# Designing a nanobody against a DUF4232 domain

The starting design is a nanobody that sits across strands and loops of a DUF4232 domain-containing protein from Actinomycetes. Structures here are predicted, and every effect on binding is a computational judgment of the modelled interface, not a measurement.

Target sequence: MTADLQVSVTPDQGSAGHIGYLIGFTNTGQQSCSMFGYPGVSVVGGGNGTQIGQAADRHDWAHARVVVAPGATVTAGLLAVNIGDNGGPLADLCKVVDADGYRIYPPGNTAAAYVPQRNMKACSSDTHWLQVYPVTSRPLGH

Starting nanobody: QVQLVESGGGLVQVGGSLRLSCVVSGSVRSLIFIGWYRQAPGKRREMVADITSRDTIVYAGSVKGRFTISRDNAKKTSYLQMNNVKPEDTGVYYCRLLIWTEYWGQGTQVTVSS

A model of the two together, with the target as the first chain:
Amino acid sequence: MTADLQVSVTPDQGSAGHIGYLIGFTNTGQQSCSMFGYPGVSVVGGGNGTQIGQAADRHDWAHARVVVAPGATVTAGLLAVNIGDNGGPLADLCKVVDADGYRIYPPGNTAAAYVPQRNMKACSSDTHWLQVYPVTSRPLGH
Amino acid sequence: QVQLVESGGGLVQVGGSLRLSCVVSGSVRSLIFIGWYRQAPGKRREMVADITSRDTIVYAGSVKGRFTISRDNAKKTSYLQMNNVKPEDTGVYYCRLLIWTEYWGQGTQVTVSS
């Protein structure tokens, strides 16, 4: 499953205090697959895949099984507190450190994909700062 | 769709108290990212109190210790308890819900009289 998916993370929107990203799952295989529920999302750093901070919490939202045809992409939203260099709205509750990228488990999978990100910052403290939405074939919030 | 309706605004004397309510309707499961913002005449809308992550509540420095935000997910309602109000608290108070997109109420006027 994971080996037949290309995973991407792209900025989608900003709001007061938060940044929204879309996690894309593109089926690079030759057969349709299906997904249900939430990806697992965490941030890694240290050049060695060490998890930084808390994994994303699951936003309680309606979700259904989606079918991903060959070449098709489905998405899940990732909502992050805009921590900047100093924690942003979280201030000193978020100890900001440099990070390397995202570790993402497609829904129902035990193998992760790594999505590198340049100049990434992350909360290294116990404060939860990430929310993930269920996979969907429809645009979020519309 | 999602609608937010504020209530509870009005005239309040300096040092007094007022409780604002924001009722959320539509297909909303929880009020995780709900907050209160205010706008005084000629000024930008500013955050007053916000629930910005799982359990983290953030207040503007000017209202810390005086205002308290809360939410009741069963009633789909957020409250802003305003105590010991000051003239600079005068303005239109808006609730905001962030699901993926931002939803804003129409606002409720709070006027602090001396």

Numbering runs sequentially along each chain, without an antibody scheme. In the binder's CDR3, Trp100 lies among target strand residues including Tyr21, Leu22, Leu79 and Tyr133, while Leu98 meets His18 and Leu79. Binder Tyr37, Arg96 and Glu102 gather around target Ala16. Arg29 in CDR1 and Arg54 in CDR2 form salt bridges with target Asp60 and Asp57, respectively.

Each design mutates the template, meaning the best design so far, and is compared with it.

## I32E and I99Q

What happens when isoleucines in CDR1 and CDR3 become polar?

Result: The pair is expected to enhance affinity, and this design becomes the template. Binder Ile32 has no lasting contact, whereas Glu32 hydrogen-bonds to target Gln131. Gln99 keeps the isoleucine's contact with target Trp61 and its backbone bond to Tyr133. The added polar pairing may help, but neither mutation can be credited alone.

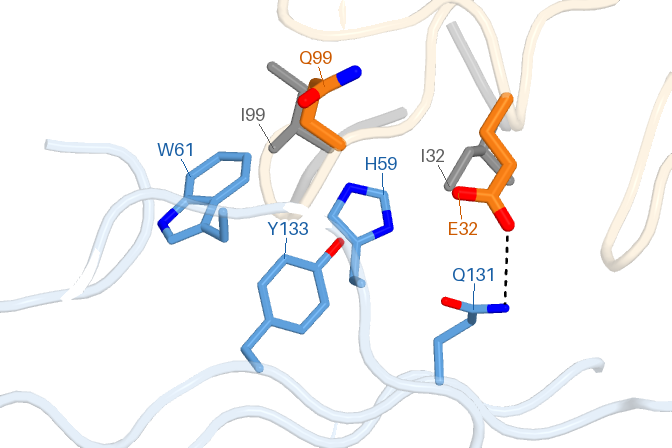
I32E and I99Q near target His59, Trp61, Gln131 and Tyr133, with old side chains gray, new ones orange and target residues blue. These views use one predicted model apiece and draw its polar contacts as dashes; the text counts only contacts that most of the models share.

## T52I

How does isoleucine compare with threonine at this CDR2 position?

Result: Computed binding goes up, and T52I is carried forward. In the template, Thr52 only grazes target Leu90. Ile52 nestles against target His18, Val81 and Pro89, and its backbone hydrogen-bonds to His18. A larger nonpolar side chain probably suits this mostly hydrophobic patch.

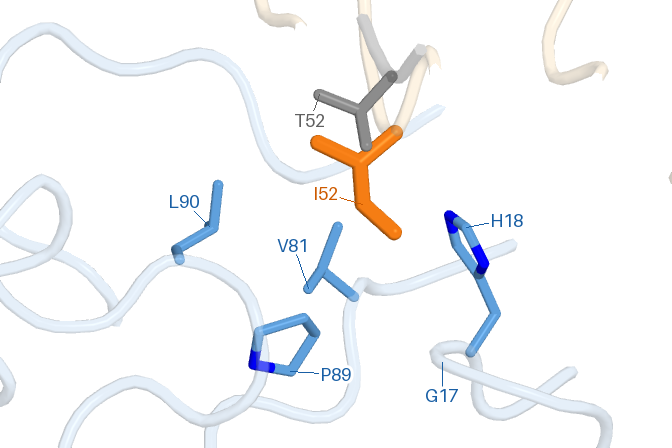
T52I beside target His18, Val81, Pro89 and Leu90.

## L98F

What does an aromatic ring do in place of CDR3's Leu98?

Result: The design is predicted to bind much more weakly, so the template stays. Phe98 touches target His18 and Leu79 just as leucine does, but binder Tyr37 and Arg96 lose hold of target Ala16. The bulkier ring may disturb this neighboring cluster, despite new contacts elsewhere.

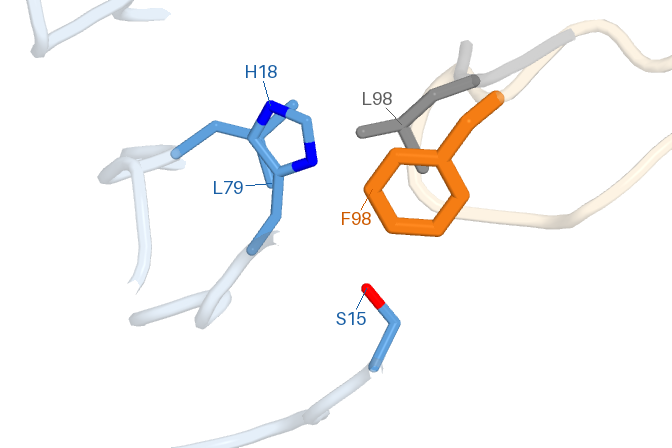
L98F beside target Ser15, His18 and Leu79.

## F33I

What follows when CDR1 trades a ring for a branched side chain?

Result: This design scores above the template and replaces it. Phe33 lies against target His59 and Gln131; Ile33 keeps Gln131 and meets His18 instead of His59. Binder Glu32 gains a hydrogen bond to the backbone of target Asp60, although this brings like charges close. The smaller side chain may let CDR1 settle more comfortably.

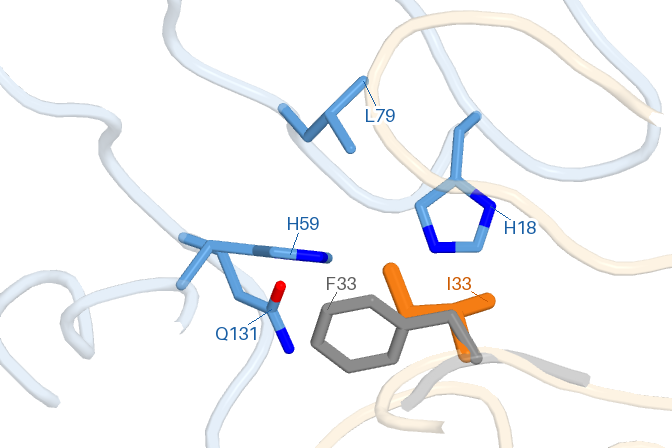
F33I among target His18, His59, Leu79 and Gln131.

## S53R

How does a long, positive side chain fare at CDR2 position 53?

Result: The mutation is expected to reduce affinity and is dropped. Ser53 hydrogen-bonds to the backbone of target His128. Arg53 instead touches His128 and Gln131 and forms a salt bridge with Asp57, but binder Ile52 loses its backbone bond to target His18 and its contacts with Val81 and Pro89. The bridge apparently cannot repay that loss.

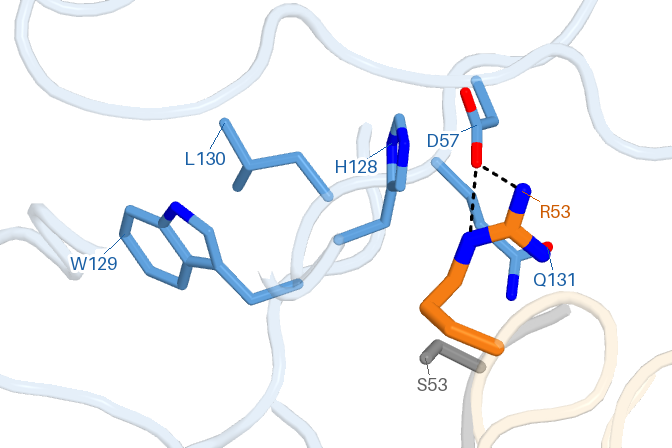
S53R near target Asp57, His128, Trp129 and Gln131.

## R54N and T56Y

What if CDR2 takes an asparagine and a tyrosine together?

Result: Computed binding goes down sharply, and neither mutation is kept. In the template, Arg54 touches target Asp57 and Thr56 touches target Thr127, but neither replacement finds a stable partner. The nanobody shifts, and its Ile52, Val58 and Leu98 each give up contact. Either mutation, or their combination, could be responsible.

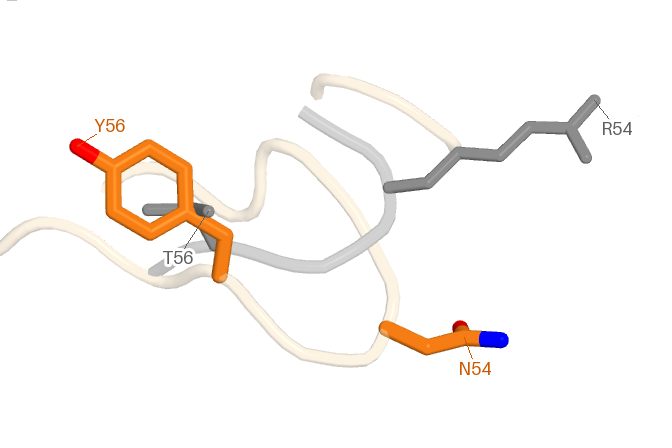
R54N and T56Y, with the old binder laid onto the new pose and no target residue close enough to draw.

## R96Y

How does tyrosine compare with arginine at the base of CDR3?

Result: The design scores about level with the template, which stays. Arg96 hydrogen-bonds to the backbone of target Ala16, while Tyr96 rests against that residue. Packing seems able to stand in for the bond, so a positive charge looks dispensable here.

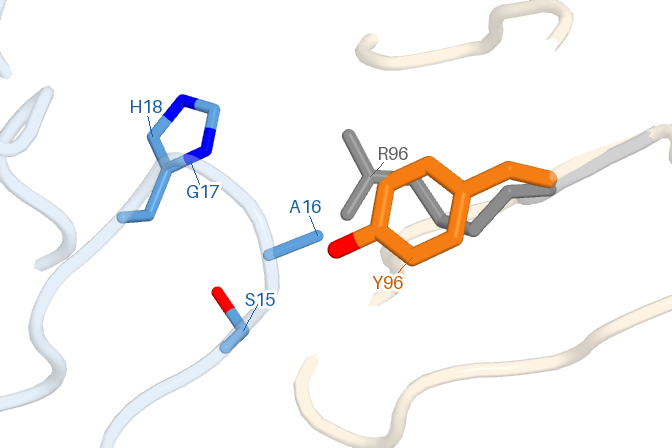
R96Y near target Ser15, Ala16, Gly17 and His18.

## R54M

What is the effect of a long, uncharged side chain at position 54?

Result: Predicted affinity is essentially unchanged, and Arg54 is retained. Met54 preserves the contact with target Asp57 and adds His128. Arginine's starting salt bridge is already absent from the template, so reach may matter more than charge here.

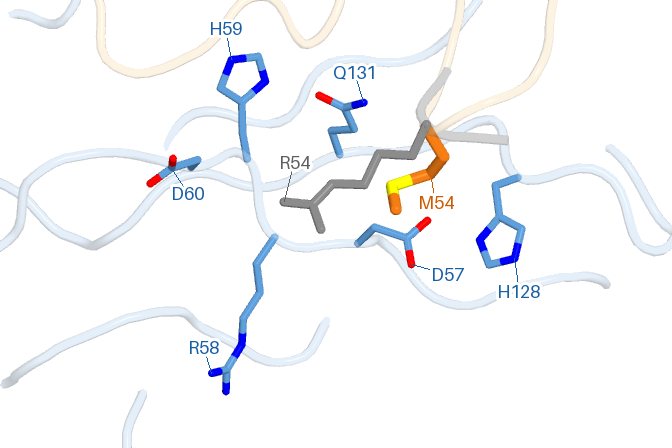
R54M near target Asp57, His59 and His128.

## E32R

What does reversing the charge at CDR1 position 32 do?

Result: Computed binding holds about steady, so Glu32 remains. The glutamate touches target His59 and bonds to the Asp60 backbone, close to that residue's negative charge. Arg32 keeps His59 and hydrogen-bonds to Gln131 instead. Either long polar residue can apparently find a partner, and removing the like-charge pairing brings no net gain.

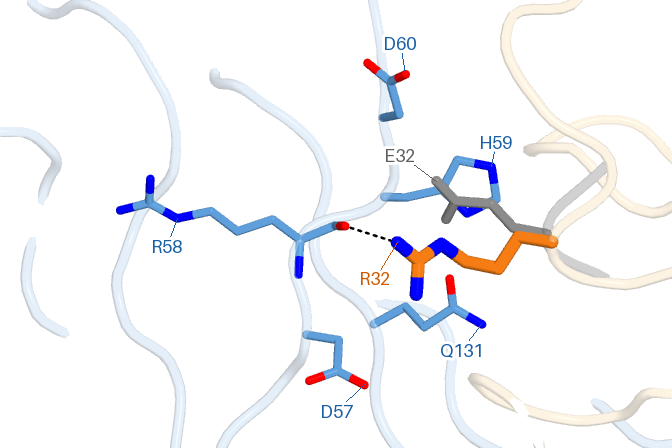
E32R near target His59, Asp60 and Gln131.

## L98F with Ile33 in place

How does Phe98 fare now that the template carries F33I?

Result: It scores below the template and is discarded. Like leucine, Phe98 contacts target Ser15, His18 and Leu79. Binder Tyr37 and Arg96 again let go of target Ala16, and Gln99 loses its backbone bond to target Tyr133. The repeated disturbance suggests that the ring fits poorly.

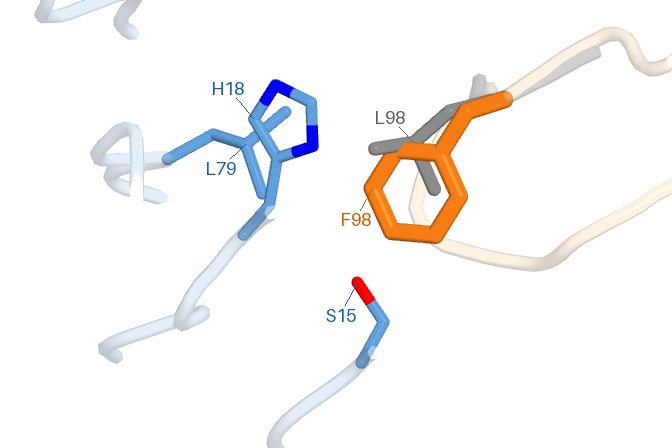
L98F on the Ile33 template, beside target Ser15, His18 and Leu79.

## D55E

What comes of lengthening the acidic side chain at CDR2 position 55?

Result: No clear change in affinity is expected, and the template stands. Asp55 only brushes target His128, and Glu55 has no persistent contact. This position probably lies too near the rim for the extra length to matter.

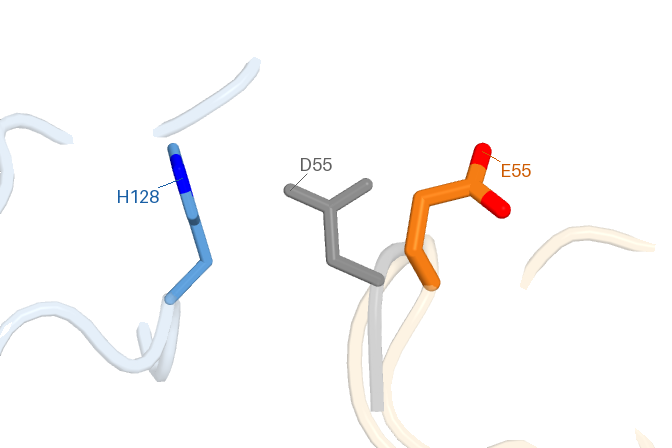
D55E near target His128.

## D55V

And if the same position becomes hydrophobic?

Result: The design is predicted to bind about as tightly as the template and is not adopted. Val55 leans on target His128 more than aspartate does, and contacts appear elsewhere, while binder Leu98 loses target Ser15. Additional contacts need not improve a prediction.

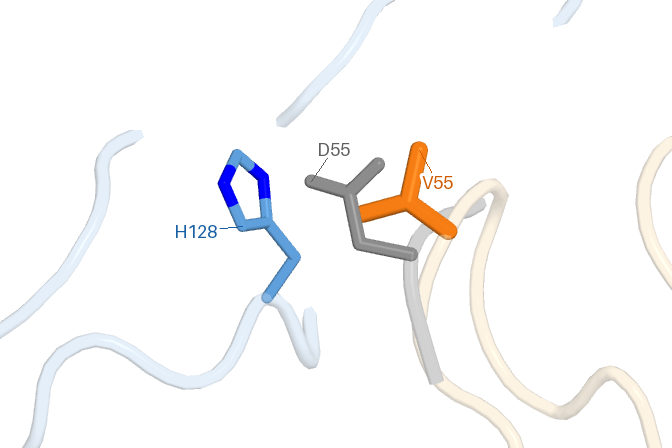
D55V near target His128.

## S30N and I52P

What happens with asparagine in CDR1 and proline in CDR2?

Result: Together they are expected to reduce affinity, so both are dropped. Asn30 hydrogen-bonds to target Asp60, which Ser30 hardly reaches. Pro52 keeps the backbone bond to target His18 but exchanges isoleucine's packing against His18, Val81 and Pro89 for Leu90. That is a plausible cause, given T52I, though this design does not isolate it.

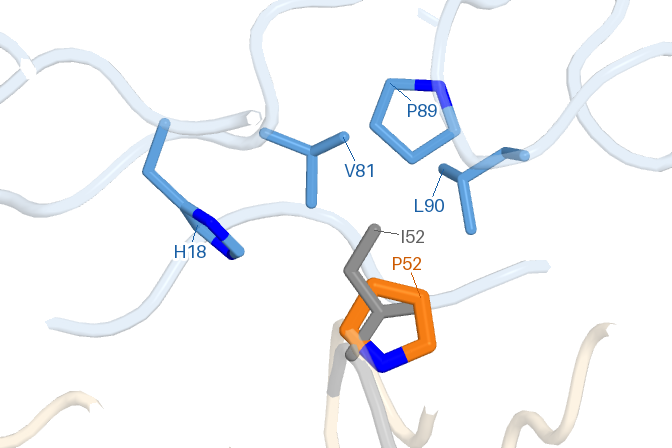
I52P among target His18, Val81, Pro89 and Leu90.

## L98M

How does flexible, unbranched methionine do at position 98?

Result: Computed binding goes down, and Leu98 stays. Met98 touches the same target residues, Ser15, His18 and Leu79, and binder Arg96 even gains a hydrogen bond to His18. The contacts do not explain the decline; leucine's branched shape may simply fit better.

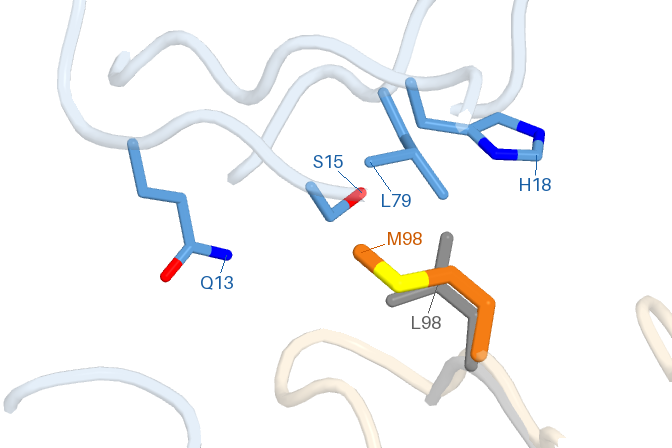
L98M near target Gln13, Ser15, His18 and Leu79.

## E102Y

What does tyrosine do in place of CDR3's Glu102?

Result: This design is predicted to bind more weakly and is set aside. Glu102 touches target Ser15 and hydrogen-bonds to the Ala16 backbone. Tyr102 bonds to Ser15 and His18 instead, while binder Tyr37 and Arg96 lose target Ala16 and Leu98 loses Ser15. Disrupting this cluster probably outweighs the new bonds.

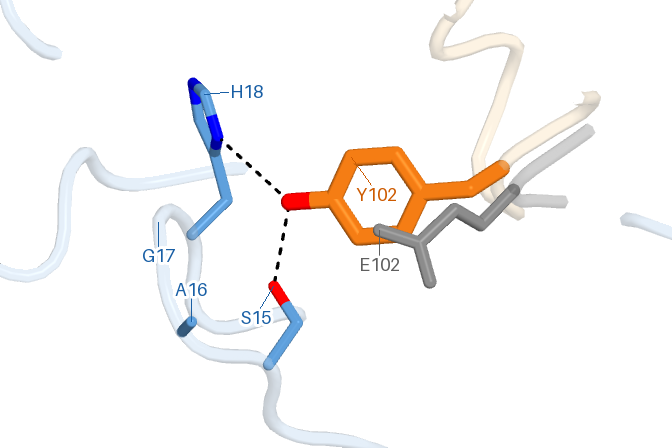
E102Y near target Ser15, Ala16 and His18.

## L98P

How does proline, which restricts the backbone, behave at position 98?

Result: It scores far below the template and is not kept. Pro98 retains target Leu79 and gains a backbone bond to Tyr133, but gives up Ser15 and His18. Binder Ile33 also loses His18, while Val2 and Ser27 reach target Trp61. Proline probably both underfills the site and alters how the loops sit.

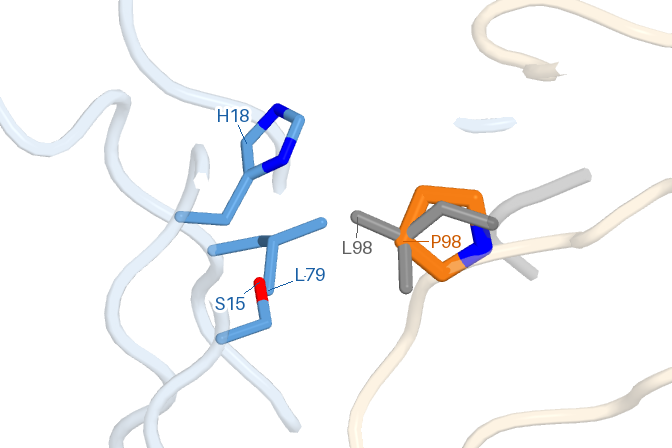
L98P near target Ser15, His18 and Leu79.

## The final design

The best design combines I32E, F33I, T52I and I99Q. It scores far above the start, and its interface is predicted with confidence.

Final nanobody: QVQLVESGGGLVQVGGSLRLSCVVSGSVRSLEIIGWYRQAPGKRREMVADIISRDTIVYAGSVKGRFTISRDNAKKTSYLQMNNVKPEDTGVYYCRLLQWTEYWGQGTQVTVSS

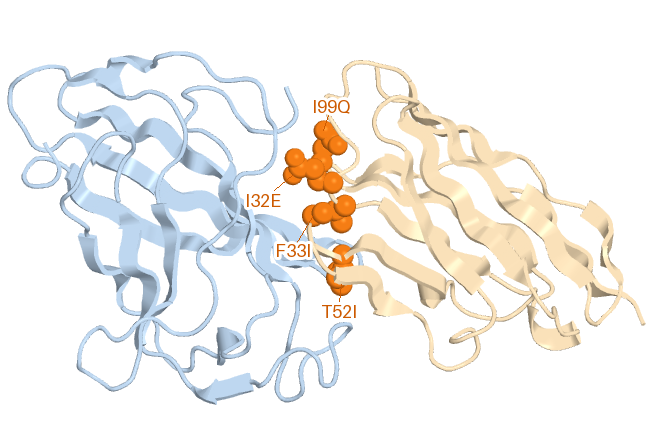
The final complex, with the target pale blue, the binder pale orange and side chains that differ from the start as orange spheres.

## What this target wants from a binder

The predictions favor branched aliphatic side chains around target His18: binder Ile33, Ile52 (also meeting Val81 and Pro89) and Leu98 (also meeting Ser15 and Leu79). Binder Trp100 makes extensive strand contacts and Arg29 pairs with target Asp60, though neither is tested by mutation.

Among polar residues, the models favor small Ser53 at the target His128 backbone and Glu102 at the Ala16 backbone. Glu32 and Gln99 are supported only as a pair. There is latitude for glutamate or arginine at binder position 32, arginine or methionine at 54, arginine or tyrosine at 96, and acidic residues or valine at 55.

The predictions disfavor phenylalanine, methionine or proline at 98, arginine at 53, tyrosine at 102, and the pairs R54N with T56Y and S30N with I52P. Above all, they favor preserving the fit around target Ala16 and His18 over adding a hydrogen bond or salt bridge at its expense.